# Antibody variants against a Bacillota HTH-like domain

The target is an HTH-like domain-containing protein from Bacillota, possibly just one domain of it, and the binder is an antibody Fv. All structures and binding outcomes here are computed predictions, with nothing measured experimentally.

Target sequence: MLKKTRRDRKEAVLSQIQNETNYLAIQETHDETGCPISELCVFAGIPRSSYYKWLNRKESKNELFNGQLLPLIKEAYEEKNGILGYRQMTIKLNRENAFHVNQKRIYRLMQILGLTI

Starting design: VH: EVQLVESGGGLVQPGRSLRLSCTASGFTFRKFWMSWVRQAPGKGLEWVAEIKSKANSYHTEYAESVKGRFTISRDDSKSIVYLQMNSLRTEDTALYYCTRTLTFLQLMPPKSPDNKDVWGKGTTVTVSS VL: DIQMTQSPSSVSASVGDRVTITCRASQSVDYHLNWYQQKPGKAPKLLIYAADNLESGVPSRFSGSGSGTDFTLTISSLQPEDFASYFCQQANSAPYTFGGGTKVEME

Predicted complex (target, then binder):
Amino acid sequence: MLKKTRRDRKEAVLSQIQNETNYLAIQETHDETGCPISELCVFAGIPRSSYYKWLNRKESKNELFNGQLLPLIKEAYEEKNGILGYRQMTIKLNRENAFHVNQKRIYRLMQILGLTI
Amino acid sequence: EVQLVESGGGLVQPGRSLRLSCTASGFTFRKFWMSWVRQAPGKGLEWVAEIKSKANSYHTEYAESVKGRFTISRDDSKSIVYLQMNSLRTEDTALYYCTRTLTFLQLMPPKSPDNKDVWGKGTTVTVSS
Amino acid sequence: DIQMTQSPSSVSASVGDRVTITCRASQSVDYHLNWYQQKPGKAPKLLIYAADNLESGVPSRFSGSGSGTDFTLTISSLQPEDFASYFCQQANSAPYTFGGGTKVEME
């Protein structure tokens, strides 16, 4: 039990990191504990370069979303003289631009712009 | 039905100018970004220019080969995109297509059927002595 | 500018063949890569968008894969209507450059 539990615990922790290892888990563990990304990557068996490639892709995708949505939110808000809430904003933008952005993202961006009540 | 109809092509001498038009119908033109793509006879596709919507301050982008000579513009009230081509060269000889630029958000799966890829038939520009 | 290198420039194939076309970007374009089909005398037609998403109405024998710099279009079992030219286009940043094209012709 003790011999198996020590090696099995180490393997279980590494397996848990690898089984739950997605790049998000590494990021959250670093943010919560301060453990260095390099050490988390080693424990997960993931190249550090792969983690940063994923991180940059995630941040780049969010930048694209915001870069395309913010001008549309501003235009629509001005067209309605500031009377448009986030639910109606979502309906308007999705209909007029033929895409499917969820209300949570619109709400968050309107908060950033100071447009929520 | 979404339609794009190009016009204004013709035969011109090097150094002269032409203005291409693309008339759009069947969609909310003012909300879409618009592009010109050209194809020289027997050659591949070459992206030429893009103009964004009013929300993006009508920002424009150009291929390096045409920068400074071509100007893309739009009239949202008439649903027309233009390509002013100045100082034409023989290498500008091509069939010029008008198309909608689908944005990152419009291309996100699942893509709306309203964002169907649409191209005109093109208009031919021949630059020759 | 991002250069798109497409290979092969042509391929001779028979109906039923598996055809693979590759496209390489000079720098990362993430997943912002489109594939177009063009038949003689016709405008280009979108097949694949965002690297691996089939456009509506495109047969399931077409598939796309890849990300970053290396992308592949595959036709699993070539049909008579698939003899055409194929182009990749990066849609990551202007100028939105096309690959040089691949002509798929009957053997």
């Amino acid at each position: 039990m003790l011999k198996k539990t020590r090696r099995d615990r180490k393997e279980a922790v590494l397996s848990q990191i690898q089984n739950e290892t997605n790049y998000l888990a590494i990021q959250e563990t670093h943010d919560e504990t301060g453990c260095p990304i390099s050490e988390l990557c080693v424990f997960a068996g993931i190249p550090r370069s792969s983690y940063y490639k994923w991180l940059n892709r995630k941040e780049s995708k969010n930048e694209l979303f915001n870069g395309q949505l913010l001008p549309l939110i501003k235009e629509a808000y001005e067209e309605k003289n500031g009377i448009l809430g986030y639910r109606q904003m979502t309906i308007k933008l999705n209909r007029e631009n033929a895409f499917h952005v969820n209300q949570k993202r619109i709400y968050r961006l309107m908060q950033i712009l100071g447009l929520t009540i | 039905e979404v339609q794009l109809v190009e016009s204004g092509g013709g035969l011109v001498q090097p150094g002269r100018s032409l203005r291409l038009s693309c008339t759009a119908s069947g969609f909310t033109f003012r909300k879409f970004w618009m592009s010109w793509v050209r194809q020289a006879p027997g050659k591949g596709l070459e992206w030429v220019a893009e103009i964004k919507s009013k929300a993006n301050s009508y920002h424009t982008e150009y291929a390096e080969s045409v920068k400074g000579r071509f100007t893309i513009s739009r009239d949202d009230s008439k649903s027309i995109v233009y390509l002013q081509m100045n100082s034409l060269r023989t290498e500008d000889t091509a069939l010029y297509y008008c198309t909608r630029t689908l944005t990152f958000l419009q291309l996100m799966p699942p893509k709306s059927p309203d964002n169907k890829d649409v191209w005109g038939k093109g208009t031919t520009v021949t630059v020759s002595s | 500018d991002i250069q798109m290198t497409q290979s092969p420039s042509s391929v001779s194939a028979s109906v039923g063949d598996r055809v693979t076309i590759t496209c390489r970007a000079s720098q990362s374009v993430d997943y912002h890569l489109n594939w177009y089909q063009q038949k003689p005398g016709k405008a280009p037609k979108l097949l694949i968008y965002a690297a691996d998403n089939l456009e509506s109405g495109v047969p399931s024998r077409f598939s796309g894969s890849g990300s970053g710099t290396d992308f592949t279009l595959t036709i699993s079992s070539l049909q008579p209507e698939d003899f055409a030219s194929y182009f990749c286009q990066q849609a990551n940043s202007a100028p939105y450059t096309f690959g040089g094209g691949t002509k798929v012709e009957m053997e």

Binder residues carry H: for the heavy chain or L: for the light chain, and unprefixed residues belong to the target. Numbering is sequential along each chain, without an antibody scheme. The starting design has no well-defined position on the target.

## 1. H:P109N

A proline in CDR-H3, whose contacts cannot be assigned, becomes asparagine. The variant is a better predicted binder and becomes the current lead.

The antibody now settles on a helical surface and its adjoining loop. H:N109 rests against F65 and V101 and forms a backbone-to-backbone hydrogen bond with H100. Proline restricts the backbone and lacks an amide hydrogen, so its removal plausibly allows this pairing.

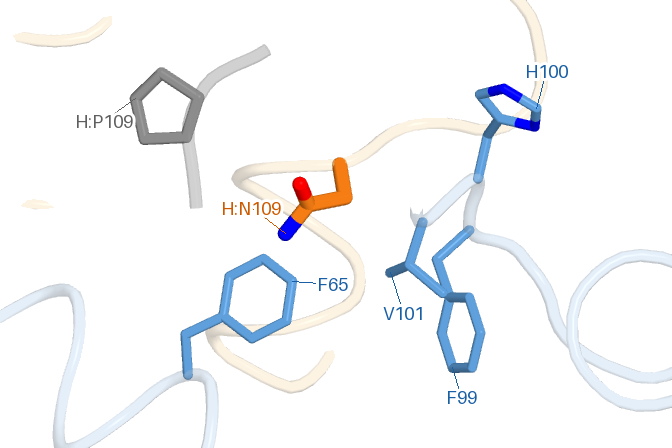
H:P109N near F65, F99, H100 and V101, with the old side chain gray, the new one orange and target residues blue. The close-ups each come from a single predicted structure, whose polar contacts are dashed; some don't hold up in repeat predictions, and the text doesn't count them.

## 2. H:K31Y + H:F104W + H:L105M + L:N53D

In the current lead, H:K31 of CDR-H1 forms salt bridges with E75, E79 and E96. In CDR-H3, H:F104 lies against K61, L64 and F65, and H:L105 against F65, Q68, L69 and F99; both backbones hydrogen-bond to Q68. L:N53 of CDR-L2 grazes K61.

Predicted affinity is much lower, and the set is dropped. No reliable pose remains. Larger or longer side chains may fit the helix poorly, but no single substitution can be blamed.

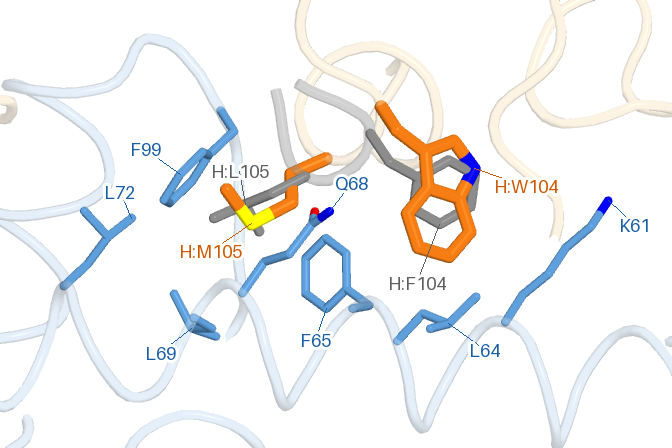
H:F104W and H:L105M near K61, L64, F65, Q68, L69 and F99.

## 3. H:Q106E

H:Q106 of CDR-H3, in light contact with A98 and F99, becomes glutamate. This is predicted to diminish binding, so glutamine stays. The antibody's placement becomes uncertain. Since the shape hardly changes, the added charge is the likely difficulty in this setting.

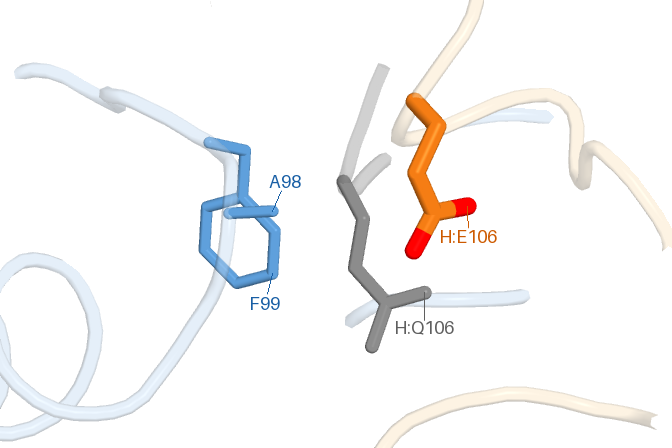
H:Q106E beside A98 and F99.

## 4. H:F104W

Tryptophan replaces the phenylalanine that meets K61, L64 and F65, this time alone. The variant is expected to be a weaker binder and is set aside. It cannot be placed with confidence, perhaps because the larger indole does not fit against the helix.

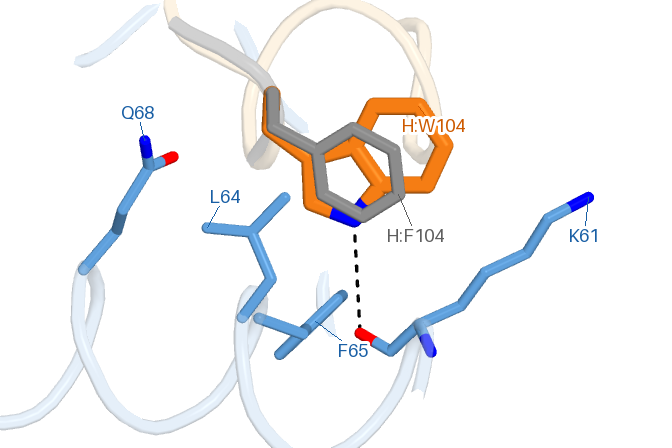
H:F104W beside K61, L64, F65 and Q68.

## 5. H:K31L + L:D30S + L:H32Y + L:N53D

Leucine replaces the lysine bridging to E75, E79 and E96. The light-chain residues have only marginal contacts: L:D30 and L:H32 of CDR-L1 with S60 and L64 respectively, and L:N53 with K61. The result is a far better predicted binder, and all four substitutions carry forward.

The pose shifts. H:L31 lies against E96 and A98, L:S30 brushes L64, L:Y32 hydrogen-bonds to Q68, and L:D53 forms a salt bridge with K61. Hydrogen bonds also appear between H:Q106 and the N97 backbone, and between the L:A50 backbone and K61. H:F104 trades its packing with K61 for Q68, while the backbones of H:F104 and H:L105 lose their bonds to Q68. The light chain's new hold on K61 and Q68 may outweigh the losses, though individual contributions cannot be separated.

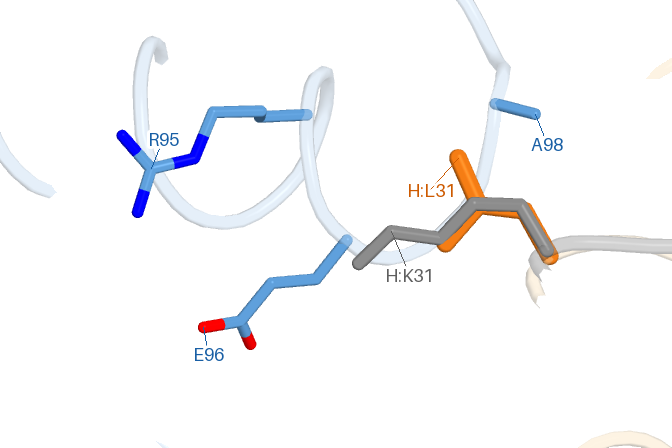
H:K31L near R95, E96 and A98, with the old binder overlaid on the new pose.

## 6. H:N115Y

H:N115, late in CDR-H3 and just within reach of A98, becomes tyrosine. The substitution is predicted to diminish binding sharply and is not kept. No dependable pose emerges, which suggests that the surroundings do not accommodate the ring.

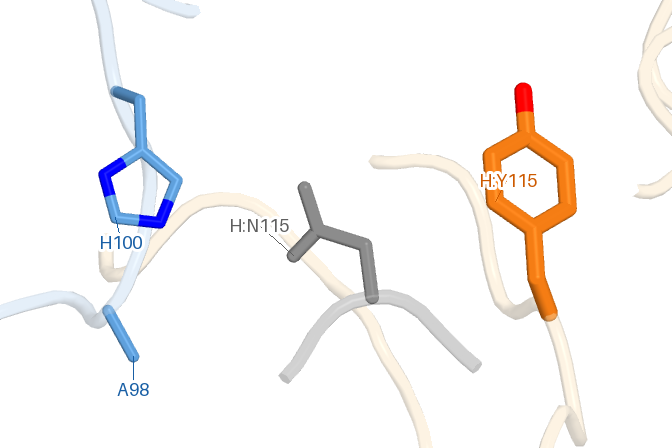
H:N115Y near A98 and H100, overlaid on the earlier pose.

## 7. H:F104L

H:F104, now against L64, F65 and Q68, becomes leucine. This makes a much poorer predicted binder, and phenylalanine stays.

H:L104 keeps only Q68, against which L:Y32 now also rests. Leucine seems too small to span the patch. Together with the tryptophan result, this points to a preference for phenylalanine's size and shape.

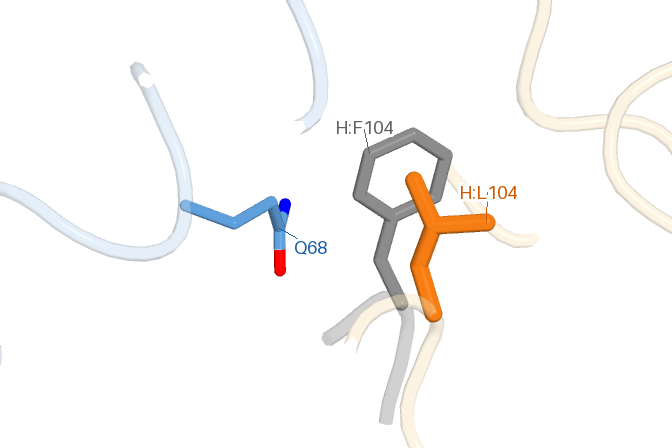
H:F104L beside Q68, with the old binder overlaid on the new pose.

## 8. H:L31F + H:F104W + L:A50P

H:L31 contacts E96 and A98, and H:F104 covers L64, F65 and Q68. L:A50 of CDR-L2 touches K61 and hydrogen-bonds to it through its backbone. The combination is expected to be a far weaker binder and is discarded.

Its binding mode is unresolved. Tryptophan is already unfavorable alone in an earlier background, and proline could distort the backbone near K61, but any of the three may contribute.

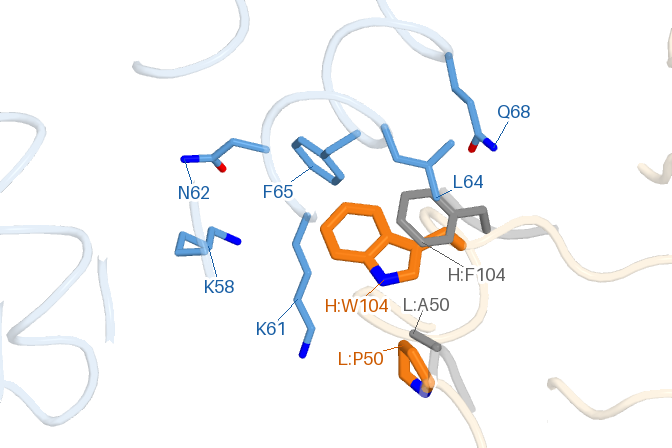
H:F104W and L:A50P near K58, K61, N62, L64, F65 and Q68.

## 9. H:L105V

Valine replaces the leucine nestled among F65, Q68, L69 and F99. Predicted affinity is lower, leaving the current lead unchanged.

H:V105 retains the hydrophobic partners but loses Q68. The shorter side chain probably fills the site less well, and a new hydrogen bond from H:N109 to the H100 backbone does not compensate.

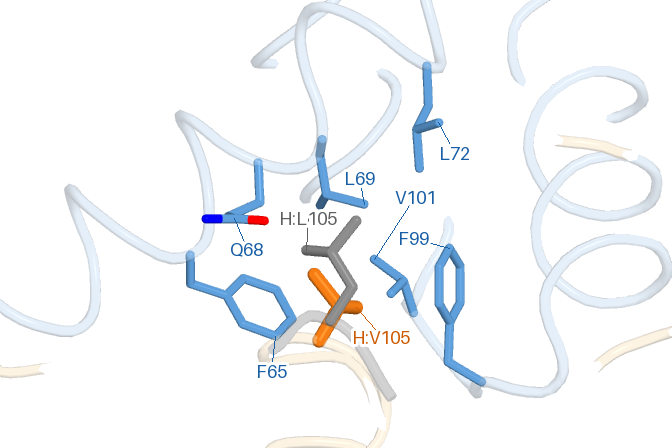
H:L105V among F65, Q68, L69, L72, F99 and V101.

## 10. H:S112N

H:S112 of CDR-H3, which skims H100, becomes asparagine. Predicted affinity is essentially unchanged, and serine is retained.

H:N112 lies against H100 and hydrogen-bonds to it. Elsewhere, H:M108 gains contact with K61 while L:Y31 loses R57, so the changes may cancel.

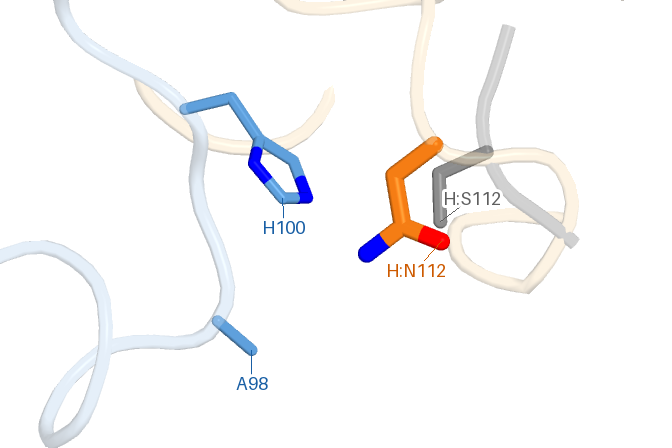
H:S112N near A98 and H100, with the old binder overlaid on the new pose.

## 11. H:Q106E

In the current lead, H:Q106 hydrogen-bonds to the N97 backbone and leans on F99. Glutamate here is predicted to boost binding and is carried forward.

H:E106 gives up the hydrogen bond and lies along A98 and F99. New contacts join H:L31 to N97, H:A55 to E96 and H:M108 to K61. The reversal from variant 3 presumably reflects the substitutions and shifted pose of variant 5. No salt bridge to the glutamate appears, so the benefit may come from closer overall seating.

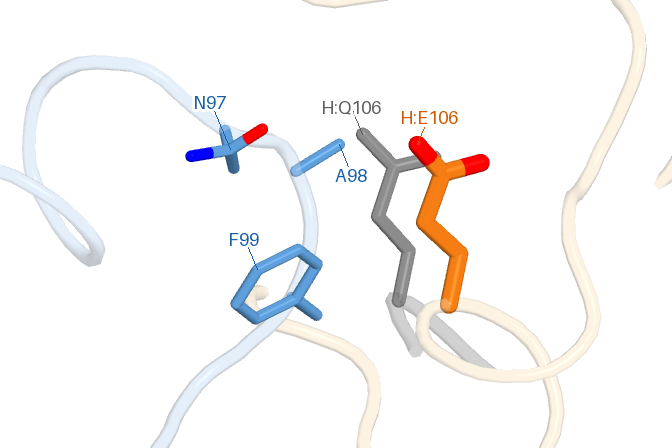
H:Q106E beside N97, A98 and F99.

## 12. H:L107Y

H:L107 of CDR-H3 has no lasting contact with the target. With tyrosine there, the antibody is a much poorer predicted binder, so leucine stays. The pose becomes uncertain. Target contacts do not explain this, though the leucine may help shape the loop.

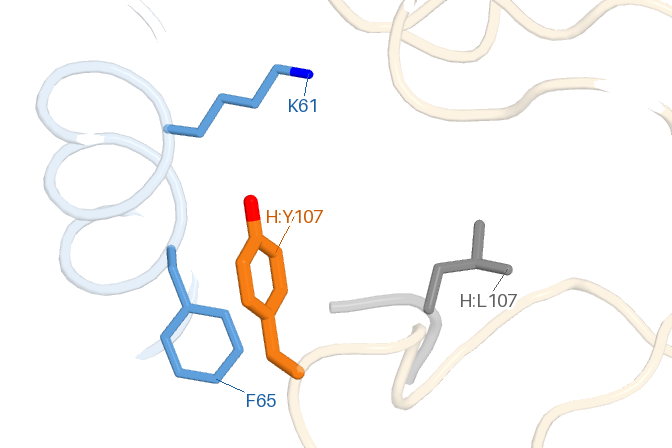
H:L107Y near K61 and F65, overlaid on the earlier pose.

## 13. H:N115Y

H:N115, which now hydrogen-bonds to the A98 backbone, becomes tyrosine. Predicted affinity is far lower, and the current lead stands. The complex is again poorly defined. Losing the bond may matter, but variant 6 suffers without that bond to lose, making ring bulk the likelier shared cause.

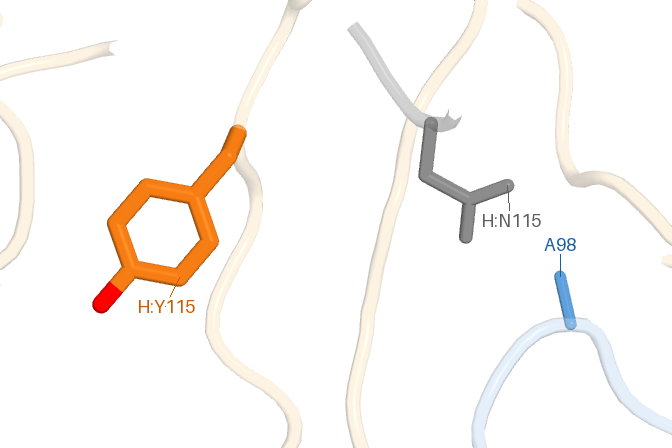
H:N115Y beside A98, overlaid on the earlier pose.

## 14. H:S53N + H:N115Y + L:V29I

The asparagine bonded to A98 changes along with H:S53 of CDR-H2 and L:V29 of CDR-L1, neither of which consistently touches the target. This variant is expected to be a much weaker binder and is not adopted. It finds no convincing placement, so these companions apparently do not offset the tyrosine.

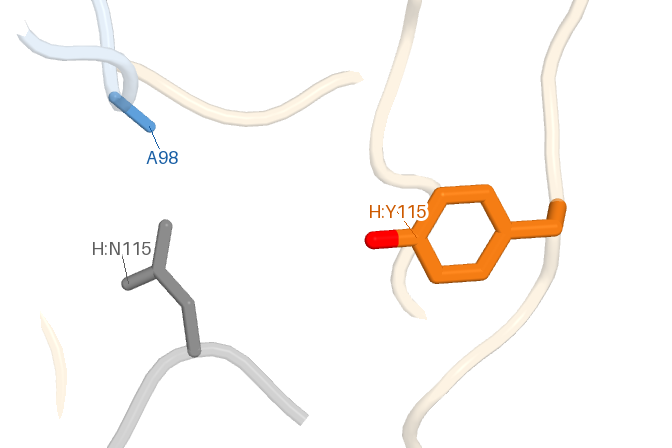
H:N115Y beside A98, with this variant overlaid on the earlier pose.

## 15. H:N115Y + L:A91F + L:Y96R

The same A98-bonded asparagine changes together with L:A91 and L:Y96 of CDR-L3, both without persistent target contacts. The variant is a better predicted binder and becomes the current lead.

H:Y115 rests against A98, while L:F91 and L:R96 still make no steady contact with the target. Packing is lost between L:Y32 and Q68 and between L:A50 and K61, although their hydrogen bonds remain. Comparison with variant 13 shows that one or both CDR-L3 substitutions make the difference, possibly by reshaping the heavy–light junction to accommodate the ring.

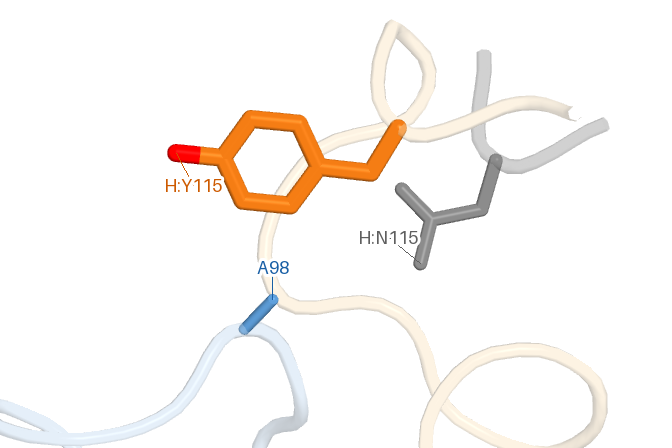
H:N115Y next to A98.

## The final design

Variant 15 is the best overall, a far better predicted binder than the start, with a confidently modelled interface. It carries H:K31L + H:Q106E + H:P109N + H:N115Y + L:D30S + L:H32Y + L:N53D + L:A91F + L:Y96R.

Final sequence: VH: EVQLVESGGGLVQPGRSLRLSCTASGFTFRLFWMSWVRQAPGKGLEWVAEIKSKANSYHTEYAESVKGRFTISRDDSKSIVYLQMNSLRTEDTALYYCTRTLTFLELMNPKSPDYKDVWGKGTTVTVSS VL: DIQMTQSPSSVSASVGDRVTITCRASQSVSYYLNWYQQKPGKAPKLLIYAADDLESGVPSRFSGSGSGTDFTLTISSLQPEDFASYFCQQFNSAPRTFGGGTKVEME

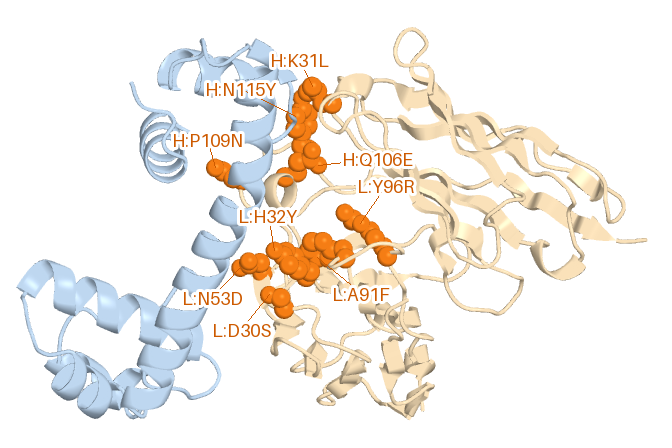
The final complex, with the target pale blue, the binder pale orange and side chains that differ from the start as orange spheres.

## What the predictions favor

The predictions favor closely fitted hydrophobic side chains on the patch formed by L64, F65, Q68, L69 and F99: phenylalanine at H:104 and leucine at H:105, with H:M108 alongside on K61 and F65.

Along the target's N97–H100 loop, they favor backbone hydrogen bonding and close packing. H:N109 pairs with H100, and H:K111 bonds to the backbones of N94, N97 and A98. H:L31, H:F32, H:E106 and H:Y115 gather around A98.

On the light chain, the favored design offers acidic L:D52 and L:D53 to K61 and aromatic L:Y31 and L:Y32 to L64, with L:Y32 also hydrogen-bonding to Q68. None of these is tested alone.

The predictions disfavor proline at H:109, tryptophan or leucine at H:104, valine at H:105 and tyrosine at H:107. Other choices depend on context: glutamate at H:106 helps only after the changes that shift the pose, and tyrosine at H:115 is tolerated only alongside the CDR-L3 substitutions.